Engineer: The target is a DNA-binding XRE family transcriptional regulator from Nonomuraea soli, possibly one domain of it: MRTTTAPPARRPMVRLRTSQWDRIKRAHGYTTDEACAQKLQVARTTITRIKSGDVEPSQKFIAALLWHFQGARFEDLFEVVVSSNAAEPTR

The starting antibody Fv is: VH: EVQLVESGGGLVQPGKSLKLSCEASGFTLSNYHMHWVRQAPGRGLESVAYINDVTGETKYADAVKGRFTVSRDNAKNLLFLQMNILKSEDTAMYYCARSFGRLDYWGQGTMVTVSS VL: DIQMTQSPSSLPASLGDRVTINCQASQDISFFLNWYQQKPGKAPKLLIYYTDNLADGVPSRFSGSGSGRDSSFTISSLESEDIGSYYCQQTEEHPWTFGPGTKLEIK

Backbone model:
């Protein structure tokens, strides 16, 4: 059975600043996301999906970065954006 | 309490070798990058060697590449600097330092003098 | 390698003065810039990291600023214990490199 819904409202989202991520990684000599993922105790695929925007950074991921990279501020590593993705009805 | 204690310095002739040690306490060595930094008498600070916490990858200053080797024994909390083919320009105080984005703890240094 | 310069090389100053030391990198280093103090006969001590973060236990009279290639270090009111040499350091890429140092002396 197909249903119709109103388009979802635009909502704020957190995104990783990938250029700043790459610079911090390089500053620490982590030449790959894998080495940095090992330090953070997260899966490398989690980092890949956050960088692509497929997945929003979790509270756990944000806490891990800020704990390990002390001195980097939330606004240095992350930004708040407003998604304009109104979902199109499907099914 | 974090402490770093260097040892193994001394007077040595050009062309000879010397091995420095750094004993770490108060932290787990493998959780940090580690550095050797030197200071010639009356001169500034110069990075010498680096070893990565996760990968064990090493980096060296151009002046020491091929002559110096940094290594560590994580189980014993020891960092080493093997210095081969020493030259008079290697005369300096050698510090070990702990790092994660900055050199937040330093040892007191060990003096290496290369003179004939 | 990234080359670092500092100015001035020597800085005589009076107690209570505001002093500023400048540091310049040969390429953009974003905020990856640290400052160290070395008192005579002592090992260096971290003061500031990532341009403007005070290390633990560092007095608030010390501050840093900058971006890109240019950074500065400021002591708002010089105290006698601040005598020594000051080094900037880039951490954008290995090898990490230091500036040549600034010797701060009381007039």
């Amino acid at each position: 059975m197909r249903t119709t819904t109103a388009p979802p409202a635009r909502r704020p989202m957190v995104r990783l600043r990938t250029s700043q991520w790459d610079r911090i990684k390089r500053a620490h000599g982590y030449t790959t996301d894998e080495a940095c993922a090992q330090k953070l105790q997260v899966a490398r695929t989690t980092i890949t999906r956050i960088k692509s925007g497929d997945v929003e950074p979790s509270q756990k991921f944000i806490a891990a970065l800020l704990w390990h990279f002390q001195g980097a501020r939330f606004e240095d590593l992350f930004e708040v954006v407003v998604s304009s993705n109104a979902a199109e009805p499907t099914r | 309490e974090v402490q770093l204690v260097e040892s193994g310095g001394g007077l040595v002739q050009p062309g000879k070798s010397l091995k420095l040690s750094c004993e770490a306490s108060g932290f787990t060595l493998s959780n940090y990058h580690m550095h050797w930094v030197r200071q010639a008498p009356g001169r500034g600070l110069e990075s010498v060697a680096y070893i990565n916490d996760v990968t064990g990858e090493t980096k060296y200053a151009d002046a020491v590449k091929g002559r110096f080797t940094v290594s560590r024994d994580n189980a014993k909390n020891l960092l080493f600097l093997q210095m081969n083919i020493l030259k008079s320009e290697d005369t300096a105080m050698y510090y070990c330092a702990r790092s994660f984005g900055r050199l937040d703890y330093w040892g007191q240094g060990t003096m290496v003098t290369v003179s004939s | 390698d990234i080359q670092m310069t500092q100015s001035p090389s020597s800085l005589p100053a009076s107690l209570g003065d505001r002093v500023t030391i400048n540091c310049q990198a040969s390429q953009d280093i974003s905020f990856f810039l640290n400052w160290y103090q070395q008192k005579p006969g002592k090992a260096p001590k971290l003061l500031i990291y990532y341009t403007d973060n005070l290390a633990d236990g560092v007095p608030s009279r010390f501050s840093g600023s900058g971006s890109g290639r240019d950074s500065s270090f400021t002591i708002s009111s010089l105290e006698s214990e601040d005598i020594g040499s000051y080094y900037c350091q880039q951490t954008e890429e290995h090898p990490w490199t230091f500036g040549p140092g600034t010797k701060l002396e009381i007039k």

Where do they meet?

Analyst: Mainly along the target's helix and loop from Arg23 to Tyr30, a helical patch around Lys39, and the loop from Phe69 to Arg73. Numbering is sequential along each chain, rather than by antibody convention. Every structure and binding verdict here comes from a computed prediction, with nothing measured. Each trial modifies the best design so far, called the reference.

Engineer: The first trial changes heavy-chain histidine 33 to asparagine and light-chain histidine 94 to tyrosine. What happens?

Analyst: The design is predicted to bind much more tightly, and both replacements enter the reference. In CDR-H1, His33 hydrogen-bonds to target His28 and rests against it and Tyr30; the smaller Asn33 bonds to the His28 backbone instead. In CDR-L3, His94 grazes the target, while Tyr94 makes no lasting contact. Neighbouring contacts also rearrange, with heavy-chain Asp53 settling against target Lys39 and light-chain Tyr50 against target His28. The overall fit may improve, but neither replacement can take sole credit.

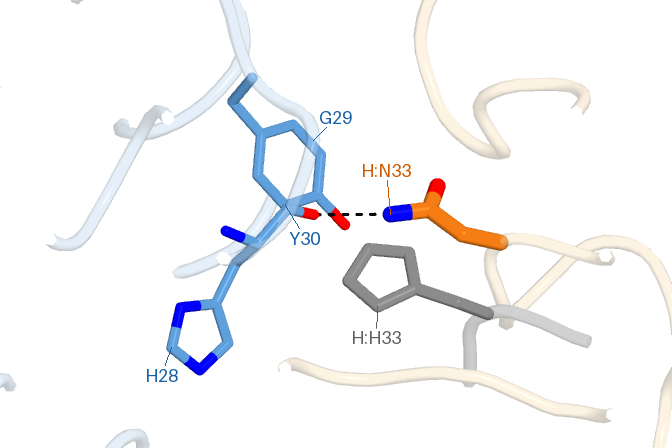
Heavy-chain histidine 33 to asparagine, with the old side chain gray, the new one orange, and target His28, Gly29 and Tyr30 blue. Throughout, dashed lines are the polar contacts of just the one model drawn; some don't hold up in repeat predictions, and the text doesn't count them.

Engineer: What about light-chain tyrosine 50 to glycine with light-chain threonine 91 to valine?

Analyst: That pair is predicted to bind much more weakly, so the reference stays. Tyr50 in CDR-L2 hydrogen-bonds to target His28 and lies against Gln70, Gly71 and Ala72, whereas Thr91 in CDR-L3 only brushes target Ala27. The variant has no reliable modelled position. Losing a ring that spans two target segments is a plausible cause, though not an isolated one.

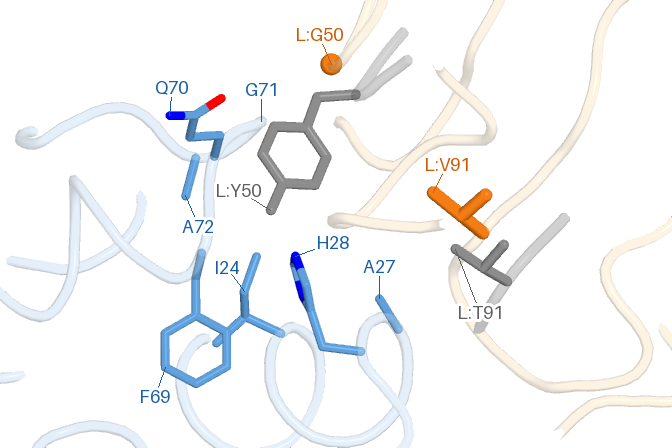
Light-chain tyrosine 50 to glycine and threonine 91 to valine, near target Ala27, His28 and Gly71.

Engineer: And heavy-chain glycine 101 to serine with light-chain tryptophan 96 to tyrosine?

Analyst: This variant is predicted to bind far more weakly and is dropped. Both original residues only skim the target. Ser101 in CDR-H3 adds a hydrogen bond to target His28, and Tyr96 in CDR-L3 bonds to the backbone of target Arg26 and Gly29. However, heavy-chain Asp53 loses its packing against target Lys39. The new bonds may not repay the cost of stripping water from polar groups.

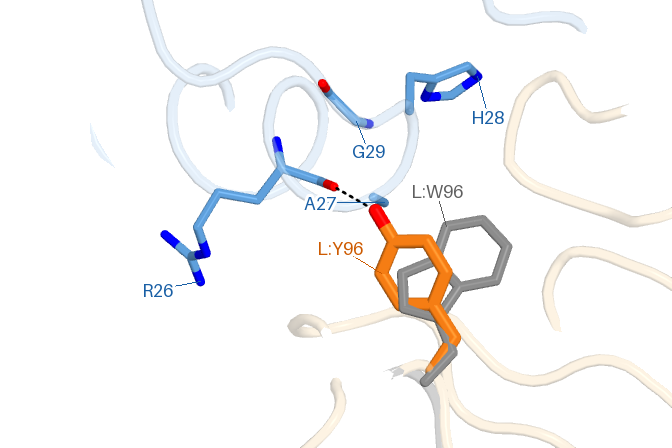
Light-chain tryptophan 96 to tyrosine, beside target Arg26 through Gly29.

Engineer: How does heavy-chain arginine 102 to phenylalanine fare with light-chain aspartate 28 to valine?

Analyst: It is predicted to bind much more weakly, and neither is kept. In the reference, Arg102 of CDR-H3 has only glancing contact with target His28 and Gln70, while Asp28 of CDR-L1 forms a salt bridge with target Arg23. Valine cannot pair charges, which may contribute, but the variant's placement is too uncertain to say.

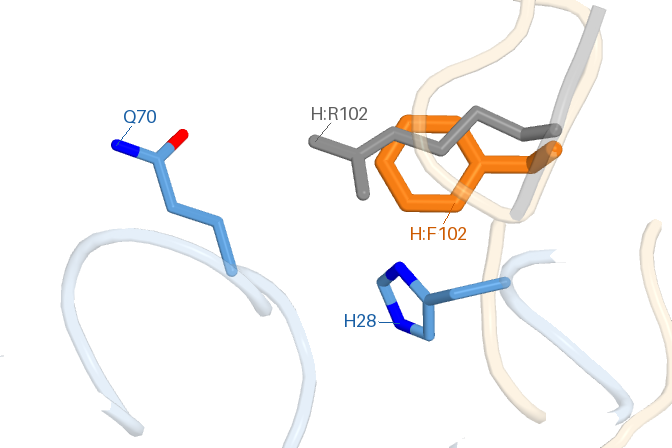
Heavy-chain arginine 102 to phenylalanine, with target His28 and Gln70.

Engineer: Next is light-chain aspartate 28 to glutamate with light-chain tryptophan 96 to arginine.

Analyst: The result is predicted to bind more weakly, so the reference holds. Glu28 preserves the salt bridge to target Arg23. Arg96 contacts target Ala27 more closely than tryptophan does and bonds to the backbone there and at Arg26. A positive charge near the target's arginines may be unfavorable, but the contacts give no clear explanation.

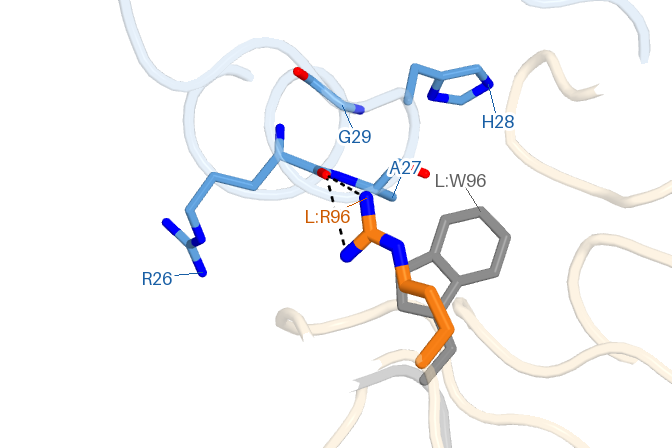
Light-chain tryptophan 96 to arginine, beside target Arg26 through Gly29.

Engineer: What follows from heavy-chain tyrosine 32 to glutamine and light-chain phenylalanine 32 to leucine?

Analyst: Predicted binding is about unchanged, and the pair is not adopted. Either heavy-chain residue just grazes target Lys39. In CDR-L1, Phe32 covers target Arg23, Ile24 and Ala27, and leucine retains the Arg23 and Ala27 contacts. A sizeable nonpolar side chain seems adequate there, even without a ring.

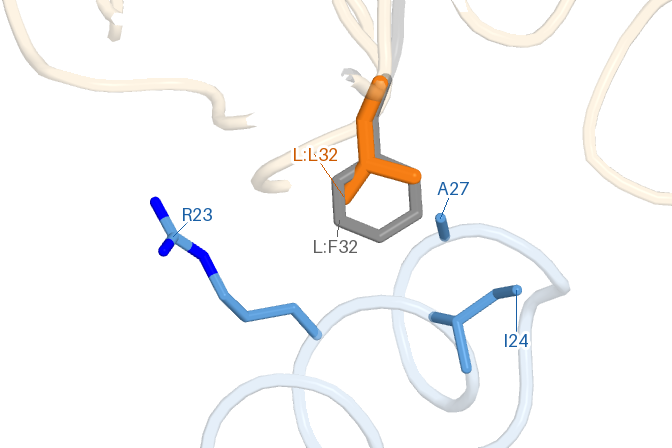
Light-chain phenylalanine 32 to leucine, with target Arg23, Ile24 and Ala27.

Engineer: And heavy-chain aspartate 53 to glutamate with light-chain asparagine 53 to methionine?

Analyst: With these, the design is predicted to bind far more weakly and is set aside. Asp53 in CDR-H2 hydrogen-bonds to target Tyr30 and forms a salt bridge with Lys39. Asn53 in CDR-L2 bonds to the backbone of target Gly71. No dependable complex emerges for the variant. Glutamate may be too long despite its matching charge, and methionine lacks asparagine's amide; either could matter.

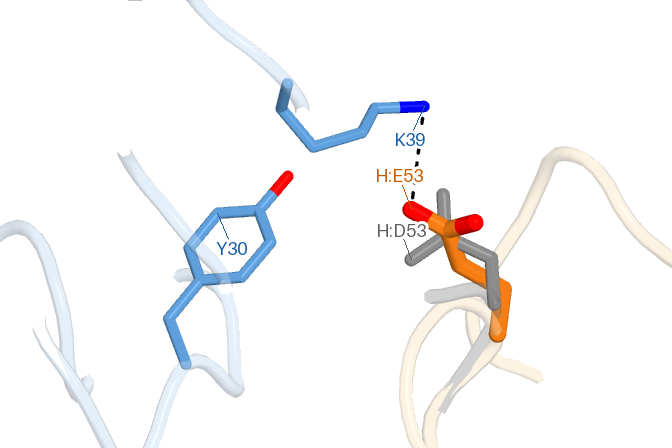
Heavy-chain aspartate 53 to glutamate, with target Tyr30 and Lys39.

Engineer: What does light-chain phenylalanine 31 to isoleucine do alone?

Analyst: The variant is predicted to bind much more weakly, so phenylalanine stays. This CDR-L1 ring touches target Ile24 and Asp76, while isoleucine reaches only Asp76. Heavy-chain Asp53 also stops packing against target Tyr30. A flat ring may fit this spot better than a branched side chain.

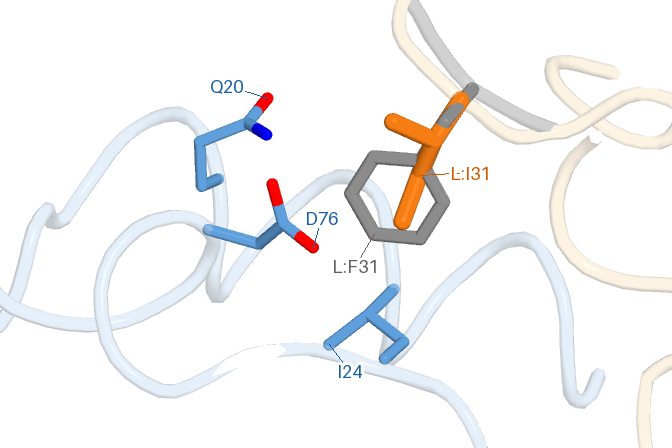
Light-chain phenylalanine 31 to isoleucine, near target Gln20, Ile24 and Asp76.

Engineer: How about heavy-chain aspartate 53 to leucine?

Analyst: It is predicted to bind far more weakly and is discarded. Leucine can supply neither the hydrogen bond to target Tyr30 nor the salt bridge to Lys39, and finds no stable contact. Heavy-chain Asn52 and Val54 lose their hold on target Tyr30 too, suggesting that aspartate anchors this part of CDR-H2.

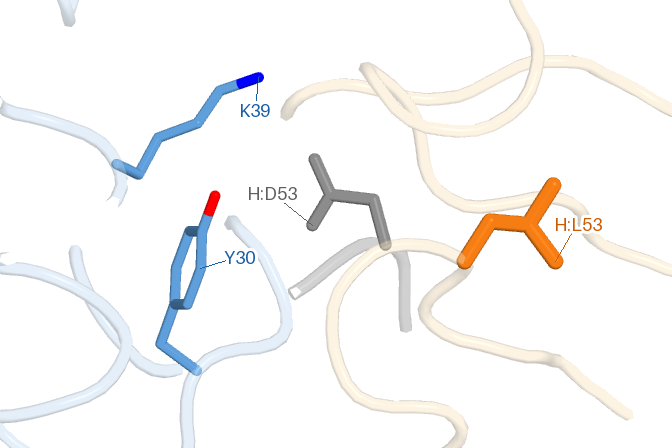
Heavy-chain aspartate 53 to leucine, with target Tyr30 and Lys39.

Engineer: And next door, heavy-chain valine 54 to glutamine?

Analyst: The reference stands, because this design is predicted to bind much more weakly. Valine nestles among target Tyr30, Ala35, Gln38 and Lys39. Glutamine keeps only Lys39, and heavy-chain Asp53 loses packing as well. A longer, polar side chain probably suits this niche poorly.

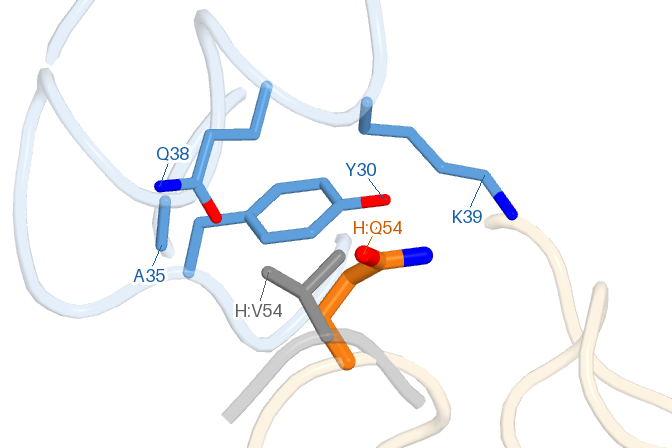
Heavy-chain valine 54 to glutamine, among target Tyr30, Ala35, Gln38 and Lys39.

Engineer: What happens with light-chain phenylalanine 32 to arginine?

Analyst: That variant is predicted to bind far more weakly and is not kept. It cannot be placed reliably, so its contacts are unknown. Arginine would bring positive charge beside target Arg23 and over nonpolar Ile24 and Ala27, a likely mismatch.

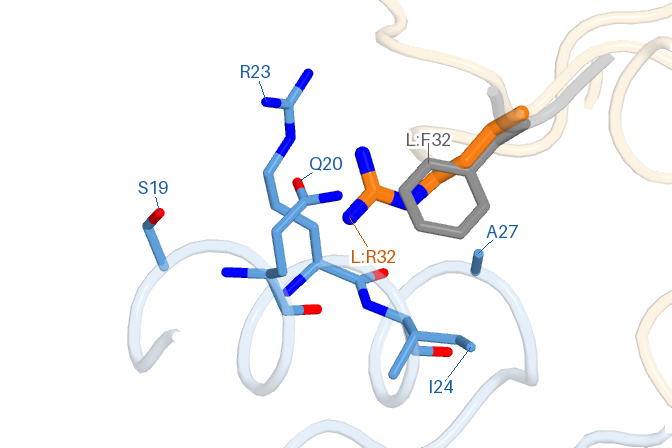
Light-chain phenylalanine 32 to arginine, overlaid on the reference's pose, with target Arg23, Ile24 and Ala27.

Engineer: And heavy-chain valine 54 to leucine with heavy-chain threonine 55 to arginine?

Analyst: Together they give a design predicted to bind much more weakly, so both are dropped. Leucine keeps valine's contacts except target Gln38. Thr55 brushes target Ala35, while arginine finds no steady partner. Nearby, heavy-chain Tyr50 and Asp53 lose their hydrogen bonds to target Gly29 and Tyr30, respectively. Extra bulk from either replacement may unsettle CDR-H2.

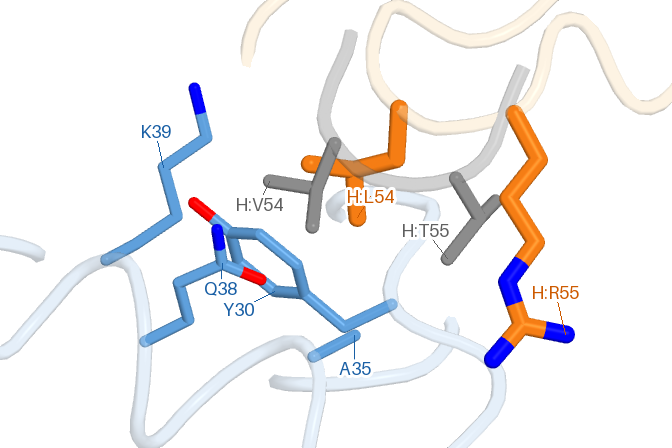
Heavy-chain valine 54 to leucine and threonine 55 to arginine, near target Tyr30, Ala35, Gln38 and Lys39.

Engineer: What about heavy-chain aspartate 53 to serine?

Analyst: This too is predicted to bind far more weakly, and aspartate remains. Serine holds neither target Tyr30 nor Lys39. The antibody shifts, and heavy-chain Asn31 and Tyr50 lose hydrogen bonds. Polarity alone appears insufficient without aspartate's charge and reach.

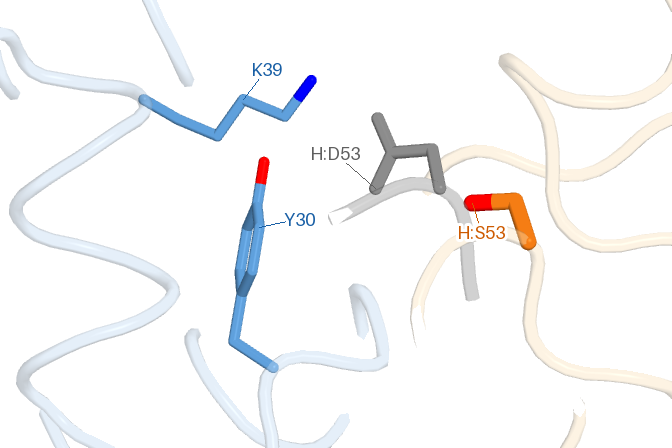
Heavy-chain aspartate 53 to serine, with target Tyr30 and Lys39.

Engineer: How does light-chain phenylalanine 31 to tyrosine fare?

Analyst: It is predicted to bind more tightly and becomes the reference. Tyrosine keeps the contact with target Asp76 and gives up Ile24, just as isoleucine does, so losing Ile24 cannot by itself explain that earlier result. A ring with a polar tip may suit this spot, but no new hydrogen bond appears, and the contacts leave the gain unexplained.

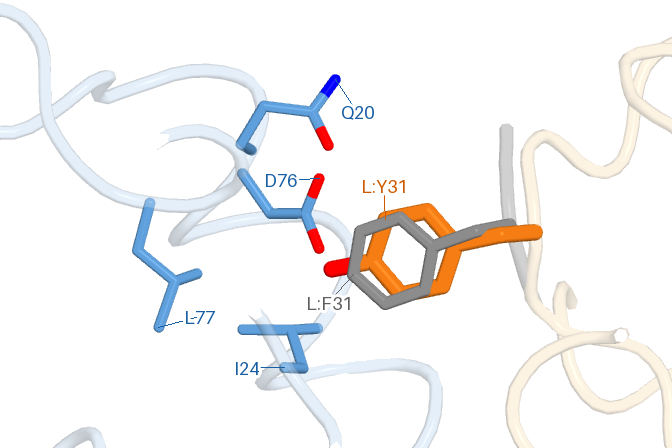
Light-chain phenylalanine 31 to tyrosine, near target Gln20, Ile24, Asp76 and Leu77.

Engineer: And light-chain phenylalanine 32 to alanine?

Analyst: Against the new reference, it is predicted to bind much more weakly and is set aside. Its modelled position is uncertain. A methyl group is presumably too small to replace the ring across target Arg23, Ile24 and Ala27.

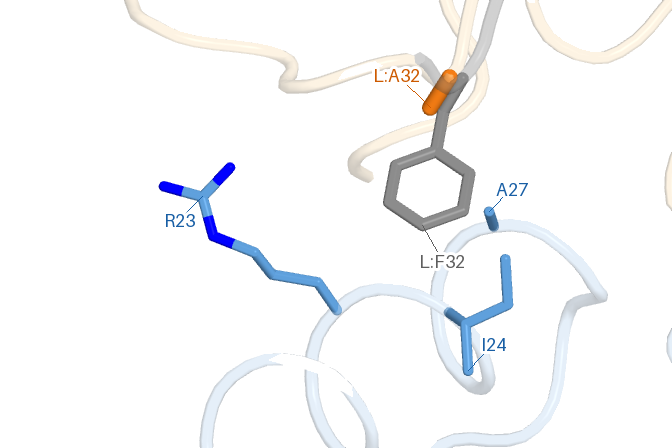
Light-chain phenylalanine 32 to alanine, with target Arg23, Ile24 and Ala27.

Engineer: What does light-chain tyrosine 49 to tryptophan do?

Analyst: The design is predicted to bind far more weakly, so tyrosine stays. This framework residue only skims target Gln70 and Gly71, whereas tryptophan presses against them. Elsewhere, heavy-chain Phe100 trades target His28 and Tyr30 for His68. The larger ring may gain local contact at the expense of the central fit.

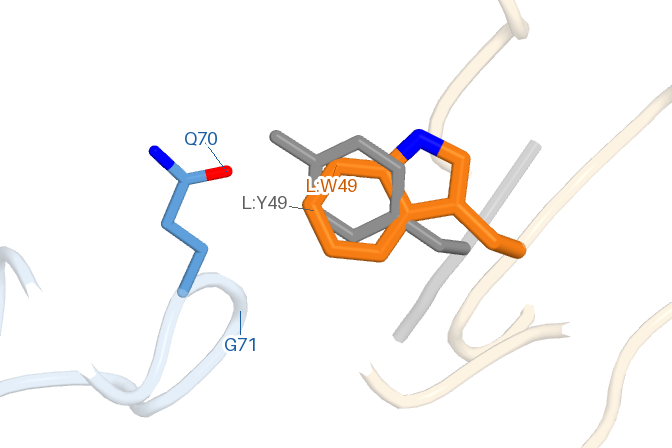
Light-chain tyrosine 49 to tryptophan, with target Gln70 and Gly71.

Engineer: Which design comes out best overall?

Analyst: The one carrying heavy-chain histidine 33 to asparagine, light-chain histidine 94 to tyrosine and light-chain phenylalanine 31 to tyrosine. It is predicted to bind much more tightly than the start, and its sequence is: VH: EVQLVESGGGLVQPGKSLKLSCEASGFTLSNYNMHWVRQAPGRGLESVAYINDVTGETKYADAVKGRFTVSRDNAKNLLFLQMNILKSEDTAMYYCARSFGRLDYWGQGTMVTVSS VL: DIQMTQSPSSLPASLGDRVTINCQASQDISYFLNWYQQKPGKAPKLLIYYTDNLADGVPSRFSGSGSGRDSSFTISSLESEDIGSYYCQQTEEYPWTFGPGTKLEIK

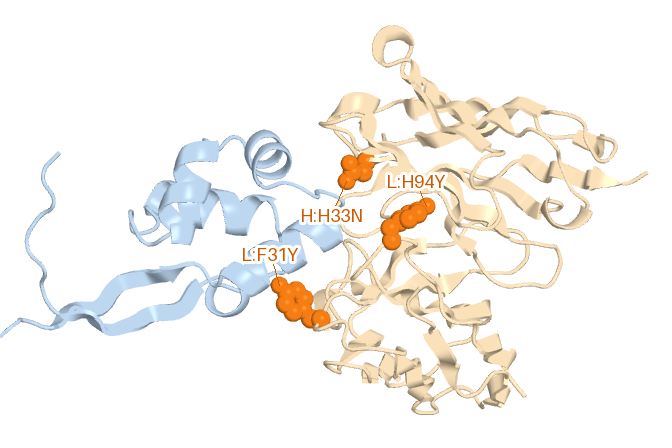
The whole final complex, with the target pale blue, the binder pale orange and the replaced side chains as orange spheres.

Engineer: So what does this target want from a binder?

Analyst: On the heavy chain, the predictions favor aspartate at 53 for target Tyr30 and Lys39, with compact, nonpolar valine at 54. On the light chain, they favor a sizeable nonpolar residue at 32 and an aromatic ring at 31, preferably tyrosine. Heavy-chain Asn33 and light-chain Tyr94 are favored as a pair.

The modelled interface also rests on heavy-chain Phe100 and light-chain Tyr50 around target His28, and on light-chain Asp28, Asp52 and Glu92 pairing with target arginines, though no trial isolates these.

The predictions argue against replacing heavy-chain Asp53, lengthening heavy-chain Val54, putting a tiny or positive residue at light-chain 32, or enlarging light-chain Tyr49. They also suggest that a new contact is worth little if it disturbs those around target His28, Tyr30 and Lys39.